# Substitutions in a minibinder against an Exiguobacterium DUF4362 protein

The target is a DUF4362 domain-containing protein from Exiguobacterium.

Target sequence: MRKLGLIVCLLCLAGCGKYTMEEAKENGDIIVQNDVTNSDRFESFLKKSTQGKSDQIRITAFTTEGDPVLYDVKYDGKSYQYTSDSSRDQFGTTDDDRKNEVCKRLVKTTEKEQSVYTLRQCAKGADHELLRLPKQ

Starting binder sequence: QDDYYYYFRYEYDGDDDYYYLEDYPYYYDSLSPEIQQLLQEFQQRRPRQDELLQFLQNDPDDSEVDFGPELIIRLRLQ

Backbone model:
């Protein structure tokens, strides 16, 4: 009855193909397509940042062609580790298309119709826009 | 150029969620009635962190919020 090999095989299937919308939902990702799904998770991350408590999120954005780009943001109580991963497209899917760096600030800028969330003071110099949410 | 006239500074001390206002705007009477009312409430009692985060979902145009243990809100006069 103890089939540890079957459990291992199921875990391997999770990482073998194109990252799908269903997988993003099961992983608890914040999903960006036309609208933002699971924005409550992002709000929880912002609260942890204000408390100086560790947390991490994934924002999965689908391109107009339907390809996923994964953005992982980890807060460690002092700074944000930003990782972007576009390796799940057709070209070099097992390659090192991951980019990572450390940023010091997470900033919300309020515009006329939306709020824009951006990582700033990043080690490599460029800011990273994470998410746009409609204003209430 | 792009000047901010005041900011709110929030300090988390581990056990209590609280904030305190660092600066009071010189042009208080020029702010919208909604913001004036919120500033008066926050002077009478310190908001909890959850209340401040809910307020920030309705930020005025051209505002900036820095998230972190020292939460900083910057407002620009129109």
């Amino acid at each position: 009855m103890r089939k540890l090999g079957l459990i291992v095989c199921l875990l391997c299937l999770a990482g073998c193909g194109k990252y799908t919308m269903e997988e993003a939902k099961e992983n608890g990702d914040i999903i960006v397509q036309n609208d933002v799904t699971n924005s409550d998770r992002f709000e929880s991350f912002l609260k942890k940042s204000t408390q100086g408590k560790s947390d991490q999120i994934r924002i999965t954005a689908f391109t107009t062609e339907g390809d996923p780009v994964l953005y992982d943001v980890k807060y460690d109580g002092k700074s944000y580790q930003y990782t972007s991963d576009s390796s799940r497209d057709q070209f070099g899917t097992t390659d090192d298309d991951r980019k990572n760096e450390v940023c010091k600030r997470l900033v919300k800028t309020t515009e006329k119709e939306q709020s824009v969330y951006t990582l700033r003071q990043c080690a490599k110099g460029a800011d990273h826009e994470l998410l746009r949410l409609p204003k209430q | 150029q792009d000047d901010y006239y005041y900011y709110f500074r929030y300090e988390y001390d581990g056990d209590d969620d609280y904030y305190y206002l660092e600066d009071y705007p010189y042009y208080y009477d020029s702010l919208s009635p909604e913001i004036q009312q919120l500033l008066q409430e926050f002077q009478q009692r310190r908001p909890r962190q959850d209340e401040l985060l809910q307020f920030l979902q309705n930020d005025p145009d051209d505002s900036e919020v820095d998230f972190g243990p020292e939460l900083i809100i910057r407002l620009r006069l129109q």

All structures and binding outcomes described here are computed predictions, and none has been measured.

## D59→L

In the starting design, which is the first reference, binder loop residue D59 forms a salt bridge with target K108 and rests against T110. Replacing it with leucine is expected to enhance affinity greatly. L59 only grazes target T110, but binder V65 now packs against target K108, and binder L71 against target T50. The benefit may therefore come from a better fit elsewhere. This design becomes the reference.

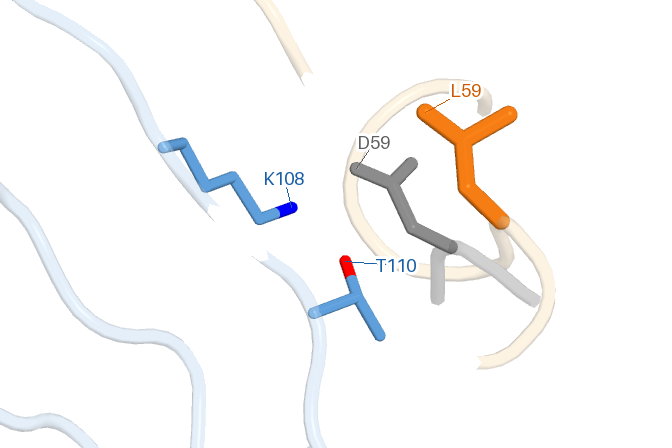
D59→L beside target K108 and T110, with the old side chain in gray, the new one in orange and target residues in blue. Dashes in these pictures mark polar contacts in a single prediction; the description keeps to bonds found in a majority of the models.

## S63→Q

S63, in the binder's third strand, pairs backbone to backbone with target T110 and makes a further hydrogen bond to it. With glutamine here, the design is predicted to bind much more weakly. Both bonds disappear, and Q63 merely brushes target K108, T109 and T110. The longer side chain probably fits poorly where the two strands meet.

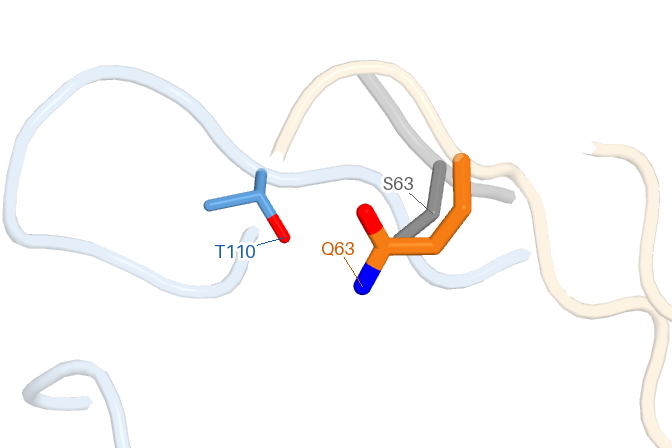
S63→Q next to target T110.

## S63→T/D66→E

Binder S63 hydrogen-bonds to target T110, while D66, further along the same binder strand, forms a salt bridge with target R105. Together, the substitutions are expected to reduce affinity. T63 keeps the backbone pairing but loses the additional hydrogen bond. E66 keeps the bridge and adds packing against target R105 and V107. The lost bond is a plausible cause, although neither substitution is isolated.

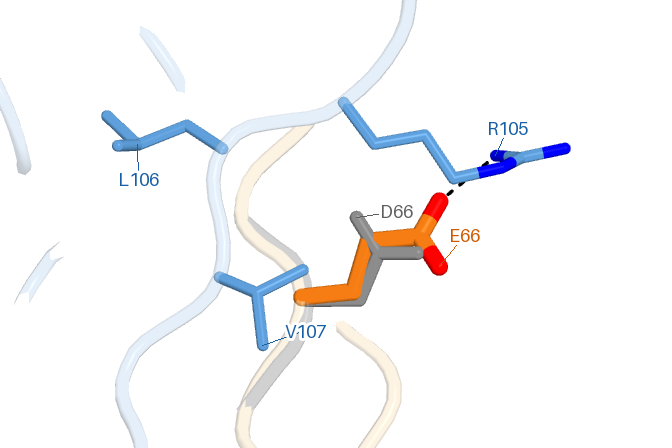
D66→E with target R105, L106 and V107.

## L56→K

L56, in the binder's second helix, hydrogen-bonds through its backbone to target K108. Lysine at this position is expected to reduce affinity sharply. That bond survives, but binder Y10 loses contact with target Q51, and binder Y19 with target T50. A positive charge near target K108 may unsettle the interface.

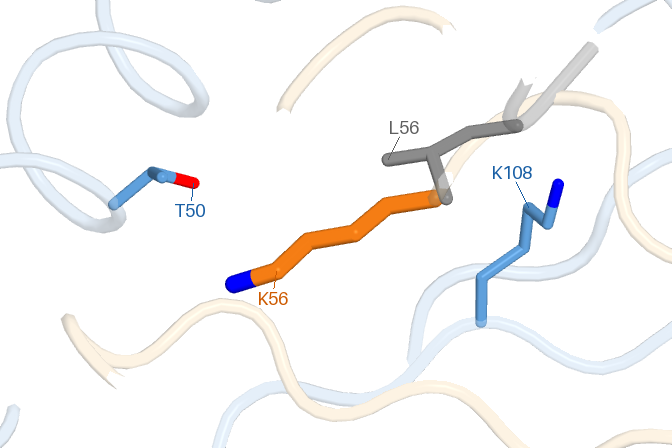
L56→K with target T50 and K108.

## Y10→R/G68→R

Y10, in the binder's first strand, lies against target Q51, and binder loop residue G68 skims target S49 and T50. The design with two arginines is predicted to bind far more weakly. R10 still meets target Q51, but R68 sits close to the positive target R105. Repulsion or the loss of glycine's flexibility could be responsible, and R10 may also contribute.

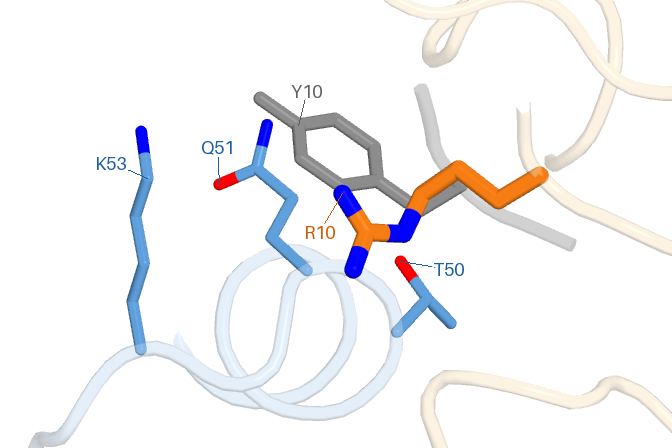
Y10→R near target T50, Q51 and K53.

## G68→N

Binder G68, in marginal contact with target S49 and T50, now changes alone. Asparagine is expected to reduce affinity greatly. The binder can no longer be placed reliably on the target, so new contacts cannot be assigned. The loop may need glycine's small size or its unusual backbone angles.

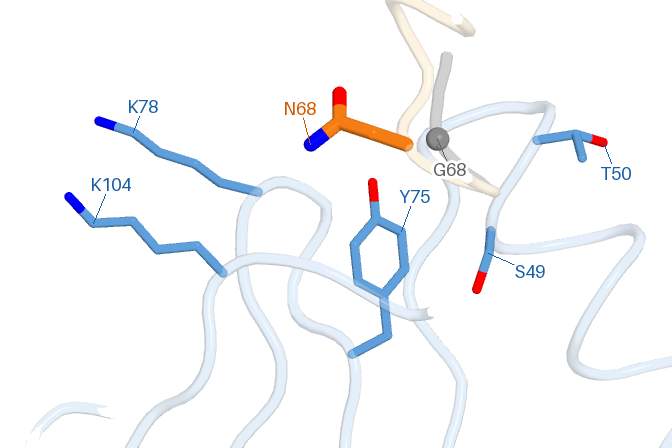
G68→N with nearby target residues, including S49, T50 and Y75.

## S63→T/P69→A

In the reference, binder S63 bonds to target T110, and binder loop residue P69 rests on target G52. This combination is predicted to bind more weakly. A69 gains backbone hydrogen bonds to target S49 and Y75, but binder T63 and D62 both lose their pairing with target T110. Both designs containing T63 fall behind, which suggests that branched threonine suits this strand less well than serine.

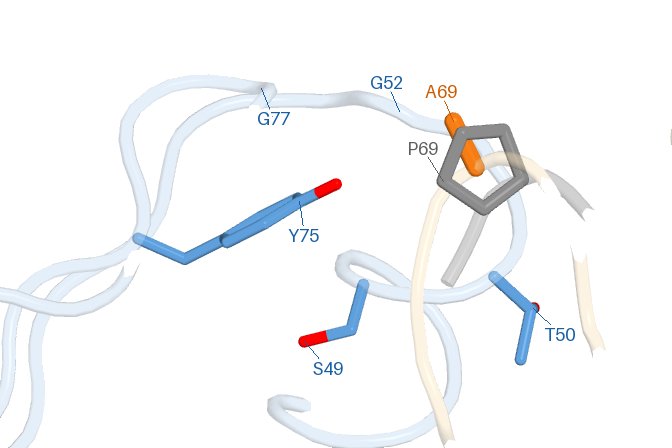
P69→A among target S49, T50, G52, Y75 and G77.

## L56→Y/D66→E

The backbone of binder L56 bonds to target K108, and binder D66 pairs with target R105. Predicted affinity is essentially unchanged by these substitutions, so the reference stays. Both interactions persist and E66 adds packing against target R105, while binder Q49 and L71 lose contacts with target T50. The substitutions could each be neutral or could offset one another.

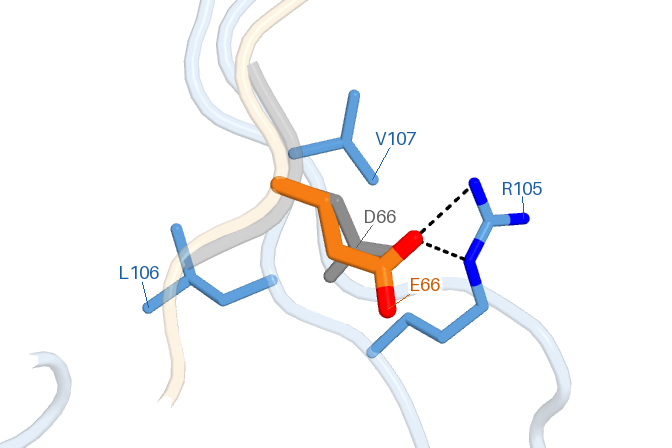
D66→E alongside target R105, L106 and V107.

## D61→Y/F67→W

Binder loop residue D61 forms a salt bridge with target K135. Binder F67, just past the third strand, nestles among target L46, L106, K108 and Y117 and pairs with the L106 backbone. Changing both is expected to reduce affinity.

Y61 has no stable partner. W67 additionally reaches target S49, T50 and Y80, but the binder shifts, and its Y10 and Y19 lose their contacts. The larger ring may displace the binder, though the lost salt bridge could also matter.

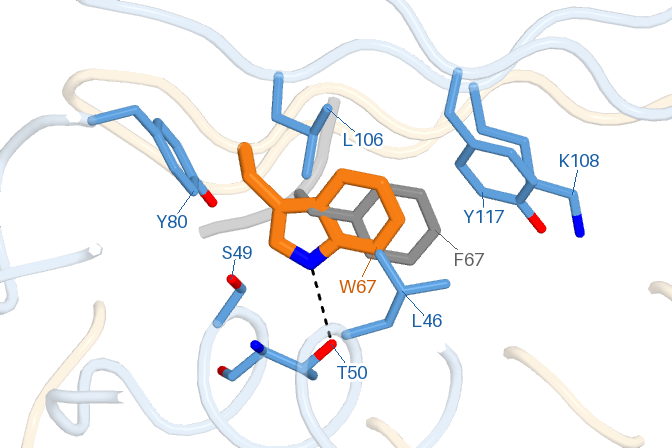
F67→W surrounded by target L46, S49, T50, Y80, L106, K108 and Y117.

## F67→S

This substitution removes the binder ring that lies against target L46, L106, K108 and Y117. The design is predicted to bind much more weakly, and no dependable bound arrangement emerges. Small, polar serine presumably cannot fill this largely hydrophobic site, which points to F67 as an anchor.

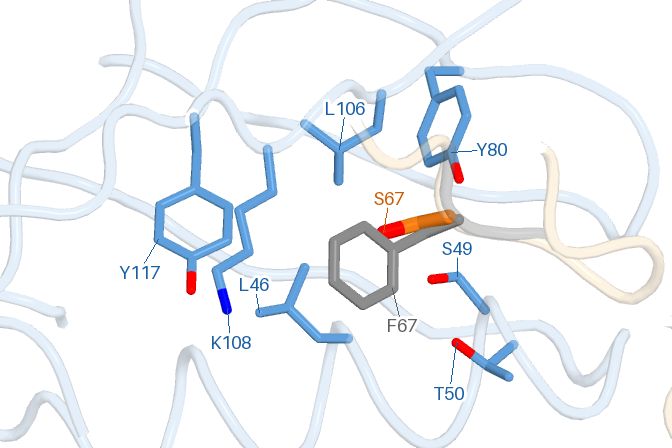
F67→S amid target residues including L46, L106, K108 and Y117.

## Y19→F/Q49→L

Y19, in the binder's second strand, packs against target T50 and hydrogen-bonds to it. Q49, in the binder's second helix, touches target K47 and hydrogen-bonds to T50 and Q51. The less polar pair is expected to reduce affinity. F19 still touches target T50, and L49 lies against target K47, T50 and Q51, but neither side chain can hydrogen-bond. Packing alone apparently does not compensate.

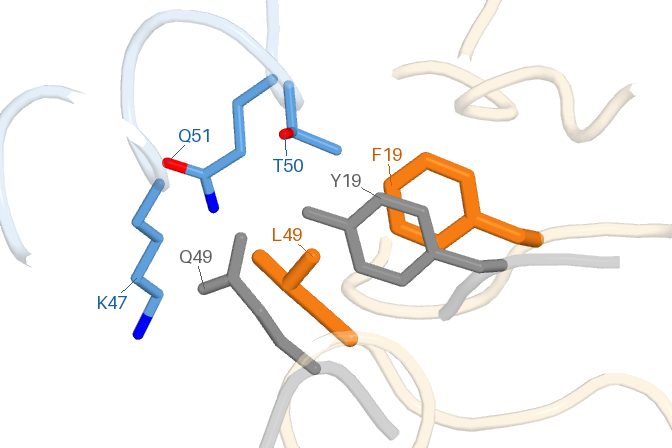
Y19→F/Q49→L facing target K47, T50 and Q51.

## N58→L/V65→E

N58, in the binder's second helix, scarcely reaches target Q136. Binder V65, in the third strand, packs against target K108 and pairs with its backbone. Much weaker binding is predicted for this design. L58 makes no lasting contact, while E65 keeps both interactions but forms no salt bridge with the lysine. The contacts do not explain so large a drop.

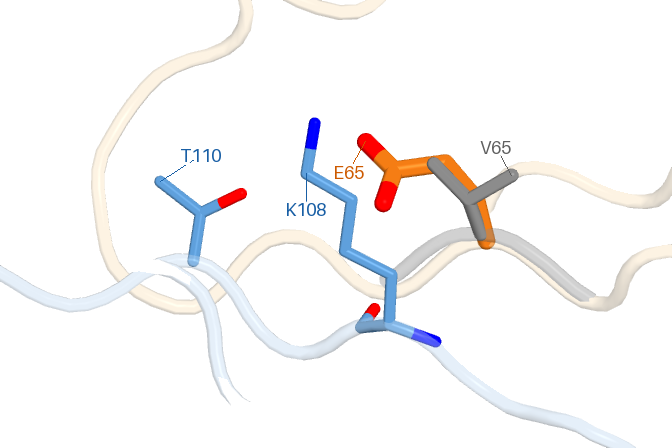
V65→E beside target K108 and T110.

## D62→R/E64→W

In the binder's third strand, D62 pairs with the backbone of target T110. Binder E64 lies across target V107 and T109 and forms a salt bridge with R120. Replacing both acids is expected to reduce affinity severely, and the binder's position becomes uncertain. Added bulk and a more positive charge probably suit this basic surface poorly, but their effects cannot be separated.

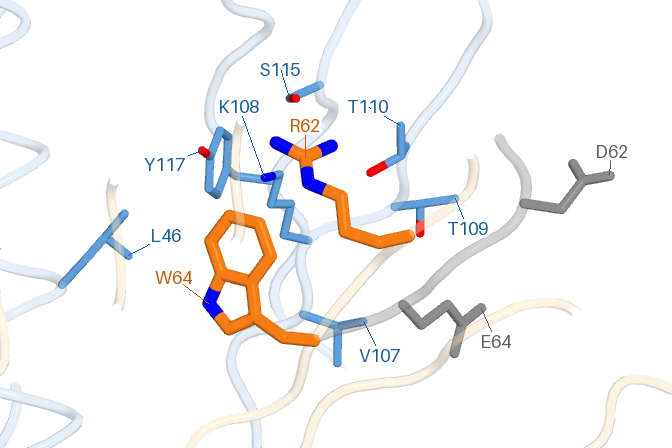
D62→R/E64→W overlaid on the reference pose, near target V107, K108, T109 and T110.

## Q49→E/D62→I

Binder Q49 contacts target K47, T50 and Q51, and binder D62 pairs with target T110. With both replaced, the design is predicted to bind far more weakly. The modelled complex is too uncertain to yield contacts. Both designs that replace D62 behave this way, hinting that the aspartate matters, though each carries a second substitution.

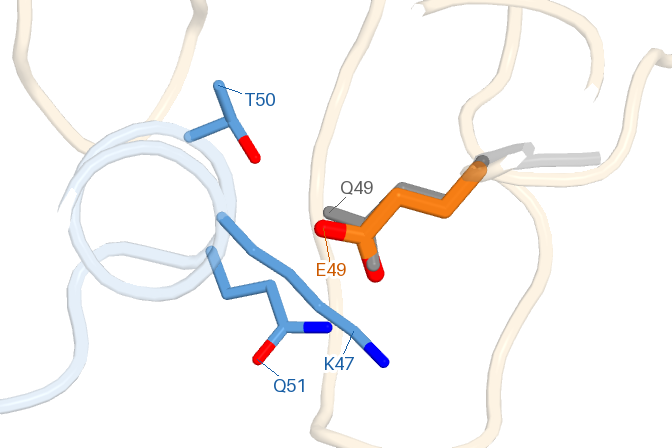
Q49→E overlaid on the reference pose, with target K47, T50 and Q51.

## L53→F/D66→E

L53, in the binder's second helix, has no consistent target contact in the reference, while binder D66 bridges to target R105. This design is predicted to bind much more tightly and becomes the reference.

F53 packs against target L46 and K47. E66 keeps the salt bridge and packs against target R105 and V107, while binder Q49 loses its hydrogen bonds to target T50 and Q51. Earlier designs with E66 show no gain, so the reach of the aromatic ring is a likely contributor, but it is not tested alone.

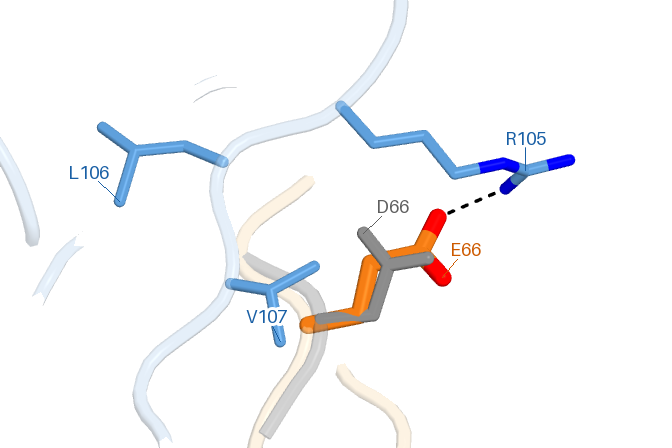
D66→E against target R105, L106 and V107.

## Q49→F

In the new reference, binder Q49 touches only target K47. Phenylalanine here is expected to reduce affinity. F49 lies against target L46 and K47, binder F53 trades target K47 for E43, and binder D62 and S63 lose their backbone pairing with target T110. The two rings may compete for one patch and pull the strand out of position.

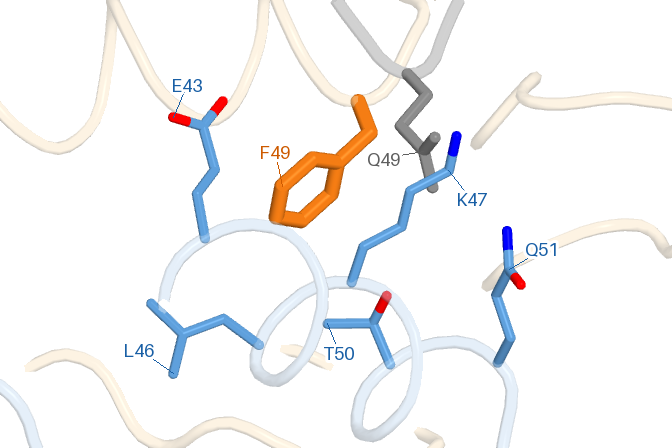
Q49→F with target E43, L46, K47, T50 and Q51.

## F53→W

Binder F53 rests on L46 and K47 of the target helix. With tryptophan, the design is predicted to bind about as tightly, and the reference is retained. W53 keeps both contacts and adds target E43, while binder S63 loses one hydrogen bond to target T110. The site seems to accept either ring without rewarding extra size.

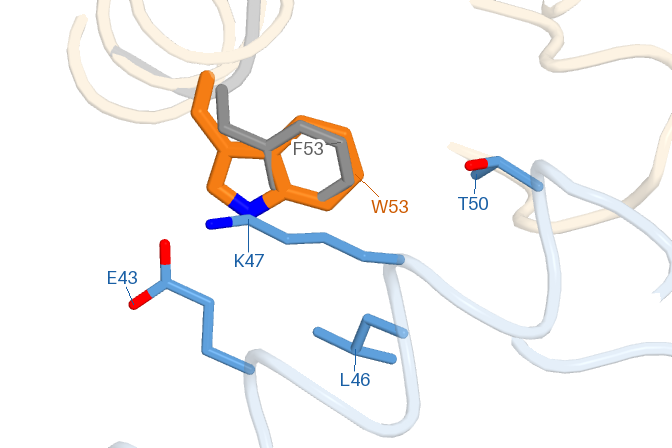
F53→W beside target E43, L46, K47 and T50.

## P69→A

Binder P69 now makes only glancing contact with target S49, T50, G52, Y75 and G77. Alanine leaves expected affinity about the same and is not carried forward. A69 likewise just skirts target S49, T50 and Y75, so the proline ring appears dispensable. This fits T63 being the liability in S63→T/P69→A, although the reference differs.

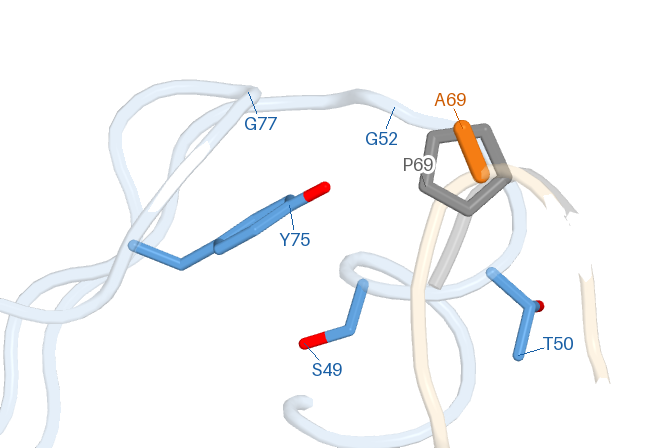
P69→A near target S49, T50, G52, Y75 and G77.

## D61→E

Binder D61 forms a salt bridge with target K135. Lengthening it to glutamate has no appreciable effect on predicted affinity, and the reference stands. E61 leaves that lysine to lie against target E111 and K112, and binder Q57 gains contact with target Q136. These contacts may make up for the lost bridge.

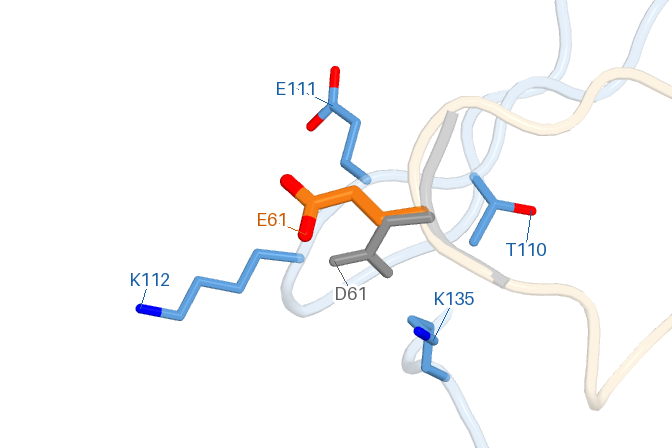
D61→E with target T110, E111, K112 and K135.

## L53→F/D59→L/D66→E

The best design overall carries these three substitutions and is predicted to bind much more tightly than the starting binder, with a confidently modelled interface.

Final binder sequence: QDDYYYYFRYEYDGDDDYYYLEDYPYYYDSLSPEIQQLLQEFQQRRPRQDELFQFLQNLPDDSEVEFGPELIIRLRLQ

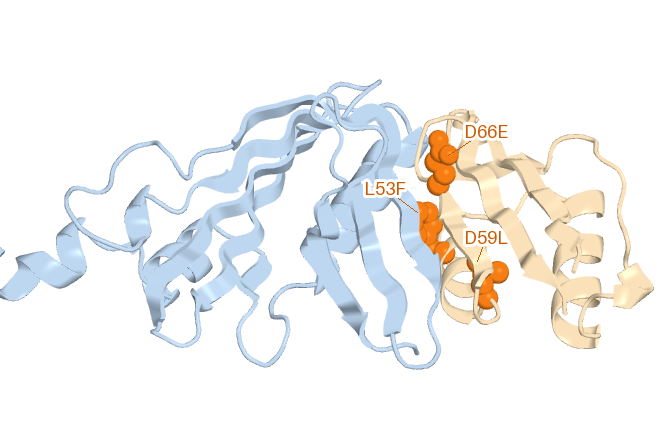
The final complex, with the target in pale blue, the binder in pale orange and the side chains of L53→F/D59→L/D66→E as orange spheres.

## What the predictions favor

The predictions favor a binder strand and adjoining loop, positions 62 to 67, that pair with the backbone of target L106, K108 and T110. Acidic side chains at binder positions 64 and 66 meet target R120 and R105. Serine is preferred at 63, and D62 and V65 are best retained, although the evidence for those two comes from paired substitutions. Phenylalanine at 67 fills the site formed by target L46, L106, K108 and Y117, and glycine is favored directly after it.

Elsewhere on the binder, the models favor leucine over aspartate at 59 and an aromatic ring at 53 against target L46 and K47. Binder Y10, Y19 and Q49 complete the contact with that target helix. Binder position 61 accepts either acid, and 69 accepts proline or alanine.

The predictions argue against serine at binder position 67, glutamine or probably threonine at 63, a larger residue at 68, lysine at 56, and phenylalanine at 49 alongside F53. Added local contacts tend not to help when they come at the expense of strand pairing or shift the whole binder.